# A nanobody against a NirD/YgiW/YdeI family stress tolerance protein

The surface that the nanobody covered on this NirD/YgiW/YdeI family stress tolerance protein, from Pseudomonadota, comprised a short helix, two strands with the turn between them, and a separate loop. It offered both side chains to pack against and exposed backbone groups for hydrogen bonding.

Target sequence: MKQILAGAALTLIASGAIAAEPAGGFRGPDSLRLVTVAEAGQLGDDTAVKLQGHIVKALGDEKYEFRDETGTITVEIEREKWNGVEATPDTLVEIQGEIDKDWYRSGVEVEVDGVRLVQ

Starting nanobody sequence: QVQLQESGGGLEQAGDSLRLSCAASGLPGNIGTAGWFRQAPGKEREFVAYINLALGTAYYTNSVKGRFTISRDNAKNTVYLQMNSLKPEDTAVYYCARSLSVNYTEDEDEYDYWGQGTQVTVSS

Co-folded model of the target and the binder:
Amino acid sequence: MKQILAGAALTLIASGAIAAEPAGGFRGPDSLRLVTVAEAGQLGDDTAVKLQGHIVKALGDEKYEFRDETGTITVEIEREKWNGVEATPDTLVEIQGEIDKDWYRSGVEVEVDGVRLVQ
Amino acid sequence: QVQLQESGGGLEQAGDSLRLSCAASGLPGNIGTAGWFRQAPGKEREFVAYINLALGTAYYTNSVKGRFTISRDNAKNTVYLQMNSLKPEDTAVYYCARSLSVNYTEDEDEYDYWGQGTQVTVSS
């Protein structure tokens, strides 16, 4: 029941604090689940995930083909979610986002919230 | 060159069982999706089942759930369709297909590689 660290990550949002020192925040591992493309294809709508792999083809409408060792999946990456990352098909990236299932078609996509390079 | 070859089709009576095989070459046995589709005379080709090759999880069209089982042997690069409790409506040419994608796996347009098909005929 009390598995939440309530109060342990309290962040106070003070008006005008933008110019002040940063408020506290958590730094470290998070609960985002690192999955393969094959695993992502089996997950439920709105499940938060991370994947590592390659963005190998633009499909139009801000959609891309994302590939790892288990297969490919469509991802949607809005322009601002790229976080300034430039990627080629050879660039290893980590994407984070949510599983998106549309009621009018079969299959799943990942709605990407951020992209970063993996060294 | 990717090649898929179905085998195991034939003539059966209603209520009987039959196992189809699909041997692949030119692709790793553990990537993407394998599917079975079928086309009855005068009808459009329809989805039957698919299997995620890495995970082994399967999905079936409603009319075959509980009667058909898709499986794979990744070491042999072979996918199977076990068809039990056959009905005359199962009469069709059965095709295997492969895709690297996990999206839209019921959609035949998402499959890049196709076999030649094997005839299954079920009489009453």

All structures and outcomes were computed, and none was confirmed by experiment. Residues are numbered sequentially along each chain rather than by an antibody scheme.

In the starting model, the binder's CDR1 lay against target Thr70 and Gly71. CDR2 covered Ala38, Glu39 and Gln42 of the target helix, while CDR3 paired with the strand at Thr72 and reached the loop from Ser106 to Val108. Each variant was made by substitution in the running best, initially this starting nanobody.

## Gly32Asn

As a result of Gly32Asn, much of the predicted affinity was lost. Gly32 in CDR1 had shared a backbone hydrogen bond with target Thr70, whereas the variant could not be placed reliably. So close an approach probably left little room for a side chain.

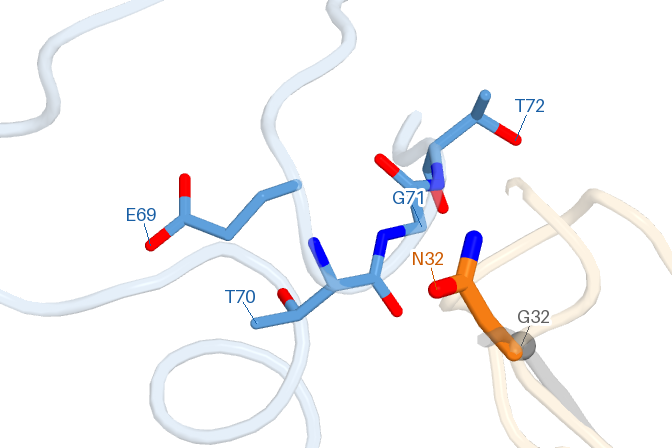
Gly32Asn laid onto the earlier design's pose, with the old residue gray, the new side chain orange and target Glu69 to Thr72 blue. Dashes in these pictures mark polar contacts in a single prediction; some don't hold up in repeat predictions, and the text doesn't count them.

## Asn103Tyr

For the Asn103Tyr variant, computed affinity declined steeply. Asn103 in CDR3 had hydrogen-bonded to the backbone of target Val108, and with tyrosine no dependable binding geometry emerged. Either the missing amide or the bulk of the ring could have been responsible.

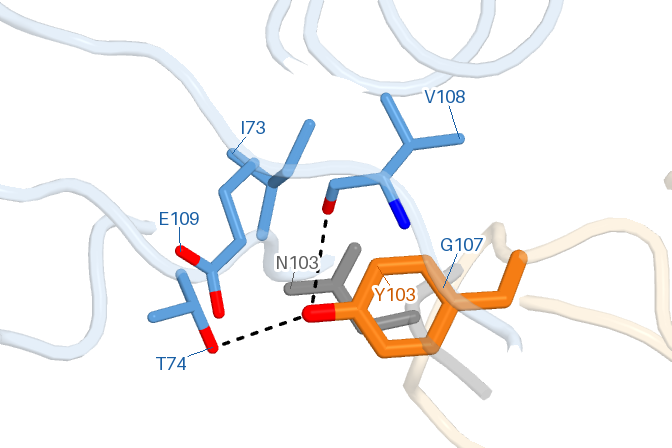
Asn103Tyr beside target Ile73, Thr74 and Gly107 to Glu109.

## Leu55Asn

With Leu55Asn, modelled binding deteriorated sharply versus the running best. Leu55 in CDR2 had rested on Ala38, Glu39 and Gln42 of the target helix, but the variant's position was uncertain. A short polar amide was presumably a poor cover for the aliphatic parts of those residues.

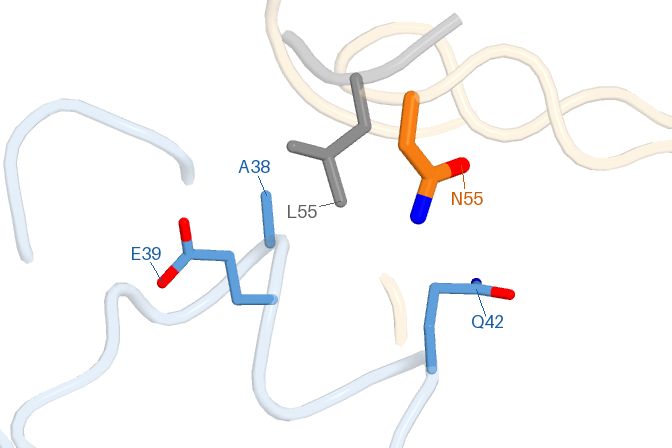
Leu55Asn with target Ala38, Glu39 and Gln42.

## Asn30Gln

The predicted effect of Asn30Gln was stronger binding. Asn30 in CDR1 had made no consistent contact, while glutamine brushed target Glu69 and Thr70. Its extra methylene apparently brought the amide within reach of the turn. This variant became the running best.

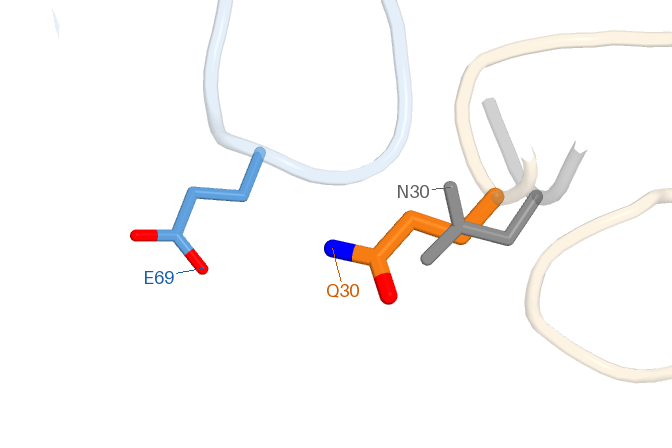
Asn30Gln near target Glu69.

## Ile31Phe

Grafting Ile31Phe onto the running best greatly improved its modelled grip. In that design, Ile31 of CDR1 had packed only against target Gly71, whereas phenylalanine spread across Arg67, Glu69, Thr70, Gly71 and Thr72. A flat ring plausibly suited a patch left open by the target's glycine. The backbone of binder Leu100 also gained a hydrogen bond to Thr72, and the substitution was carried forward.

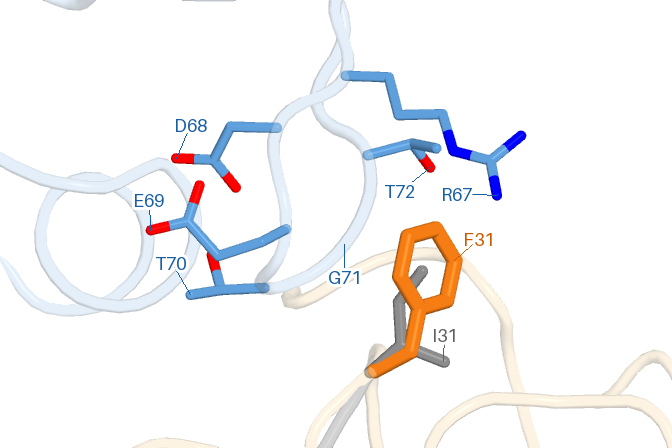
Ile31Phe with target residues Arg67 to Thr72.

## Gln30Arg + Asn52Ser

As a result of Gln30Arg + Asn52Ser, predicted affinity fell. In the running best, binder Gln30 now hydrogen-bonded to the backbone of target Glu69, but arginine only grazed Glu69 and Thr70. In CDR2, Asn52 had lightly touched target Ala38 and Gln42, and serine reached only Gln42. Either loss could have mattered, and neither substitution was kept.

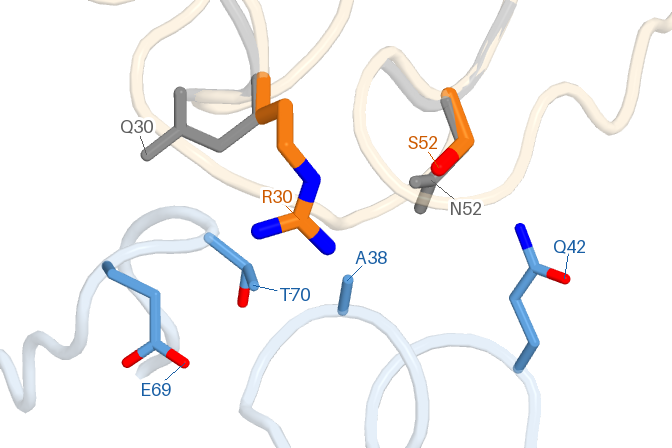
Gln30Arg + Asn52Ser with target Ala38, Gln42, Glu69 and Thr70.

## Thr33Ser + Asn52Gln

For the Thr33Ser + Asn52Gln variant, computed affinity improved. Position 33 in CDR1 made no lasting contact before or after. Binder Gln52 kept the light contacts with target Ala38 and Gln42 and extended to Thr70. Longer reach may have helped, although such faint contacts neither explained the gain nor assigned it to one substitution. Both entered the running best.

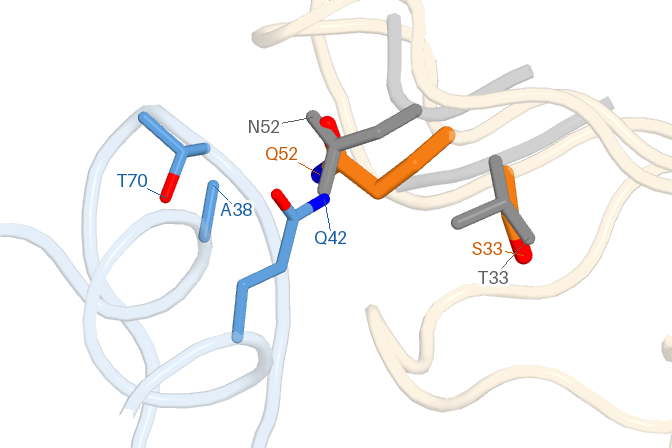
Thr33Ser + Asn52Gln with target Ala38, Gln42 and Thr70.

## Asn103His

With Asn103His, predicted binding deteriorated versus the running best. Histidine still lay against target Gly107 but lacked asparagine's hydrogen bond to the Val108 backbone. A new bond from binder Glu110 to target Ser106 evidently did not compensate. As with tyrosine, the cause could have been the ring or the missing bond.

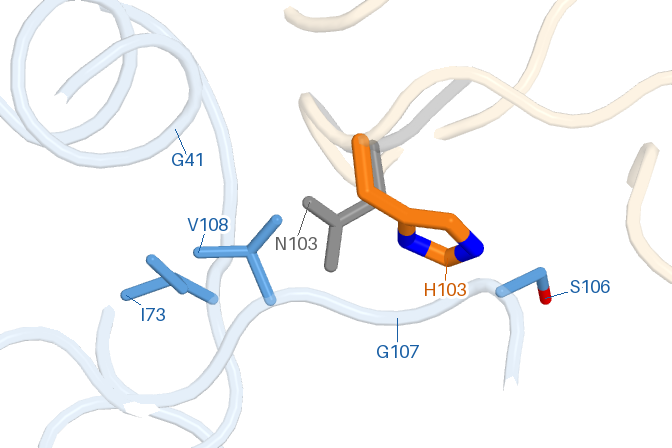
Asn103His among target Gly41, Ile73 and Ser106 to Val108.

## Ala54Ile + Tyr104Phe

The expected effect of Ala54Ile + Tyr104Phe was much weaker binding. Ala54 in CDR2 had sat against target Thr70, and isoleucine reached Ala38 as well. In CDR3, Tyr104 had skimmed target Ser106, to which Phe104 made a backbone hydrogen bond. Despite these additions, binder Gln30 lost its bond to target Glu69. The branched isoleucine may have disturbed the fit at the turn, but this variant alone could not separate the two substitutions.

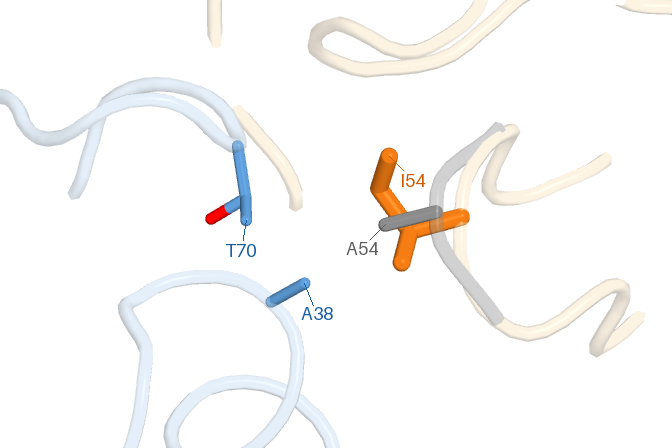
Ala54Ile with target Ala38 and Thr70.

## Val102His + Tyr104Ser

Grafting Val102His + Tyr104Ser onto the running best severely loosened its predicted grip. Val102 in CDR3 had nestled against target Val37, Ala38 and Gly71 while pairing with the Thr72 backbone, and binder Tyr104 had only grazed Ser106. The variant had no trustworthy placement. A larger, polar histidine probably fitted the small nonpolar site badly, though the serine may have contributed.

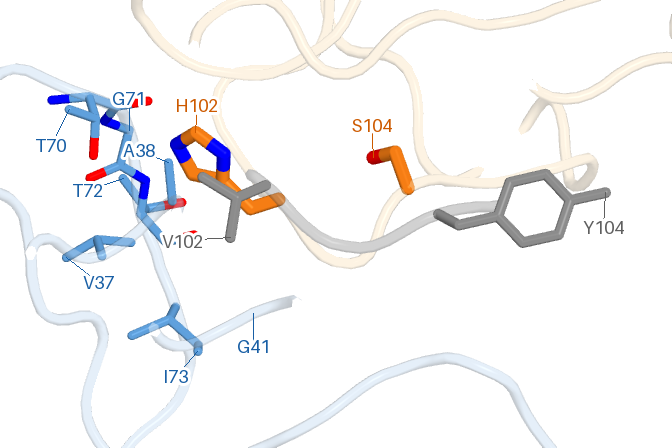
Val102His + Tyr104Ser laid onto the earlier design's pose, with target Val37, Ala38, Gly41 and Thr70 to Ile73.

## Leu55Pro

As a result of Leu55Pro, computed affinity dropped heavily. Of leucine's partners on the target helix, proline kept Gln42 and gave up Ala38 and Glu39. Binder Gln30 also lost its bond to target Glu69, and binder Ala54 its packing against Thr70. Proline's short reach and constrained backbone probably both uncovered the helix and unsettled nearby contacts.

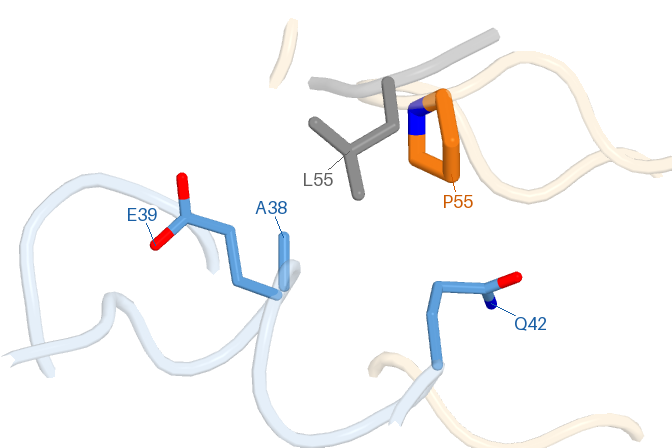
Leu55Pro with target Ala38, Glu39 and Gln42.

## Gly32Ser + Leu100Ile

For the Gly32Ser + Leu100Ile variant, predicted affinity declined sharply. Binder Ser32 bonded to the backbone of target Thr72, replacing glycine's backbone pairing with Thr70. In CDR3, Ile100 lost leucine's backbone bonds to Thr72 and merely brushed that residue and target Glu65. Binder Gln30 no longer bonded to Glu69, and Phe31 withdrew from Arg67 and Glu69. A side chain at 32, branching near the backbone at 100, or both may have upset the alignment of the chains.

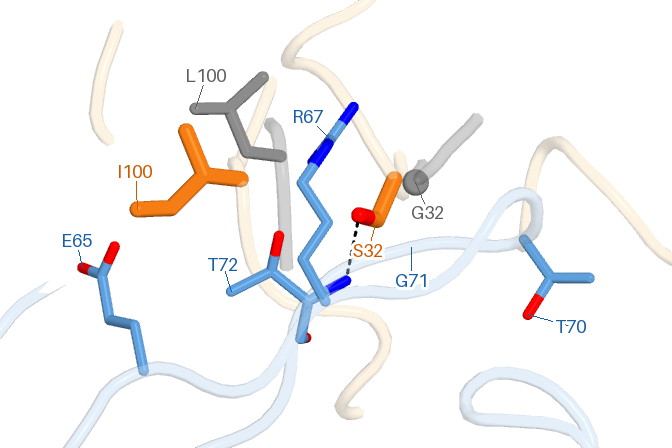
Gly32Ser + Leu100Ile with target Glu65, Arg67 and Thr70 to Thr72.

## Tyr104Phe

With Tyr104Phe alone, modelled binding held steady versus the running best. Either ring made only glancing contact with target Ser106, so the hydroxyl seemed dispensable. This pointed to Ala54Ile, alone or in combination, as the source of the earlier pair's large loss. The running best retained tyrosine.

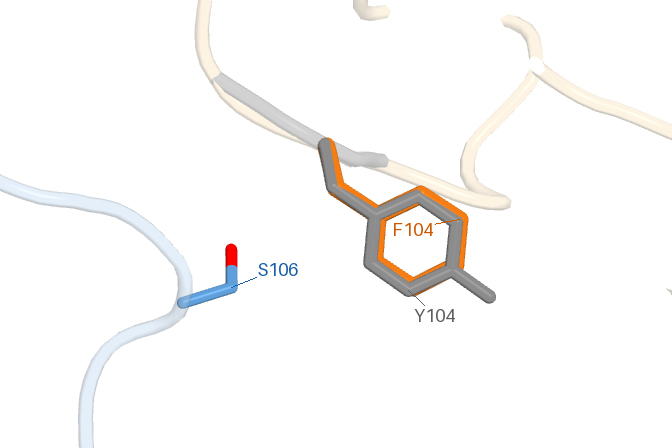
Tyr104Phe beside target Ser106.

## Leu100Arg

The expected effect of Leu100Arg was binding neither stronger nor weaker. Arginine preserved the backbone hydrogen bonds to target Thr72 and added a salt bridge to Glu65. The cost of desolvating the charges and ordering a flexible side chain may have offset that attraction. The substitution was not adopted.

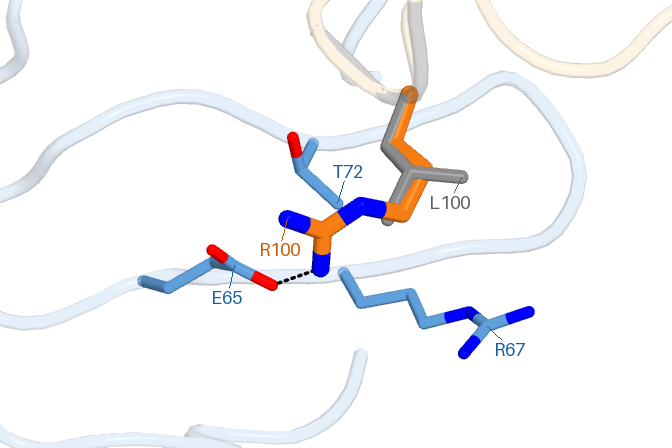
Leu100Arg with target Glu65, Arg67 and Thr72.

## Leu55Met

Grafting Leu55Met onto the running best left its computed grip essentially unchanged. Methionine covered target Ala38, Glu39 and Gln42 as leucine had, and binder Gln52 gained a hydrogen bond to the Ala38 backbone. Set beside asparagine and proline, this suggested that the helix called for a nonpolar side chain of sufficient reach. Leucine stayed.

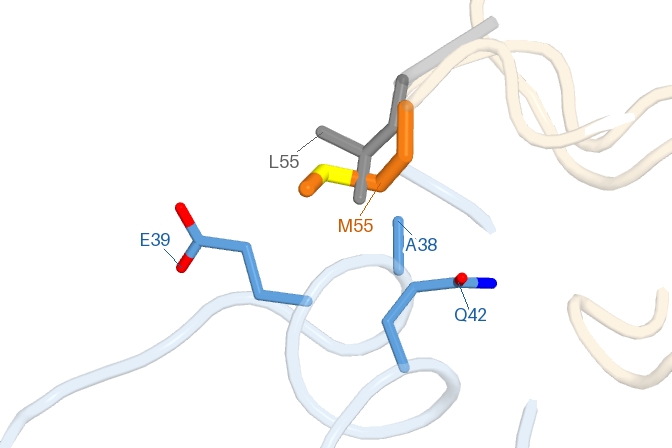
Leu55Met with target Ala38, Glu39 and Gln42.

## Asn103Ala

As a result of Asn103Ala, predicted affinity was neither appreciably gained nor lost. Alanine kept the contact with target Gly107 without bonding to Val108, while binder Gln52 gained a bond to the backbone of target Ala38. The Val108 bond thus appeared dispensable, making bulk the likelier problem with histidine and tyrosine. Asparagine was retained.

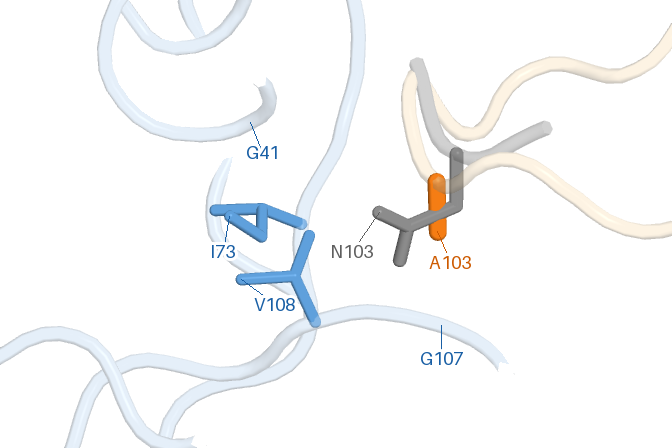
Asn103Ala among target Gly41, Ile73, Gly107 and Val108.

## The resulting design and the target's preferences

The best design overall carried Asn30Gln + Ile31Phe + Thr33Ser + Asn52Gln. Its interface was modelled with confidence, and its predicted binding was far better than that of the starting nanobody.

Final sequence: QVQLQESGGGLEQAGDSLRLSCAASGLPGQFGSAGWFRQAPGKEREFVAYIQLALGTAYYTNSVKGRFTISRDNAKNTVYLQMNSLKPEDTAVYYCARSLSVNYTEDEDEYDYWGQGTQVTVSS

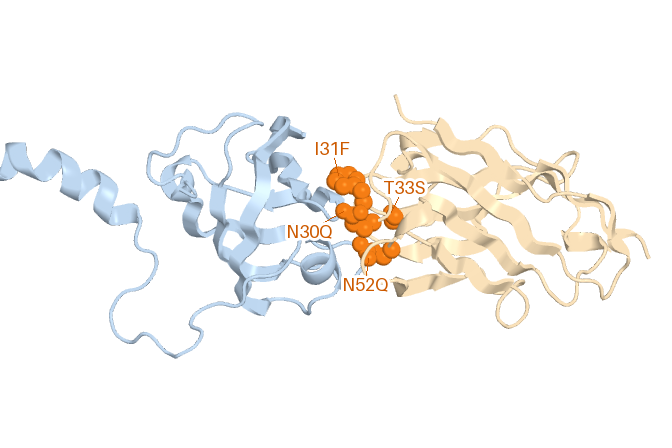
The whole final complex, with the target pale blue, the binder pale orange and the side chains that differ from the start as orange spheres.

The predictions favored a binder that paired its backbone with the target's, through Gly32 to target Thr70 and through Leu100 and Val102 to target Thr72, which the backbone of binder Ser101 also bonded. Over the target's turn, they favored an aromatic ring at binder position 31 and a glutamine at 30 that could reach the Glu69 backbone. The helix was best covered by leucine or methionine at 55, with binder Thr57 bonding to target Gln42. Binder Ser33 and Gln52 were favored as a pair.

The models disfavored asparagine at binder position 32, asparagine or proline at 55, and rings at 103. Paired substitutions suggested, less firmly, keeping glycine at 32, alanine at 54 and a compact nonpolar residue at 102. An added salt bridge from position 100 brought no clear predicted benefit, and extra contacts did not rescue a variant in which the fit at the turn was disturbed.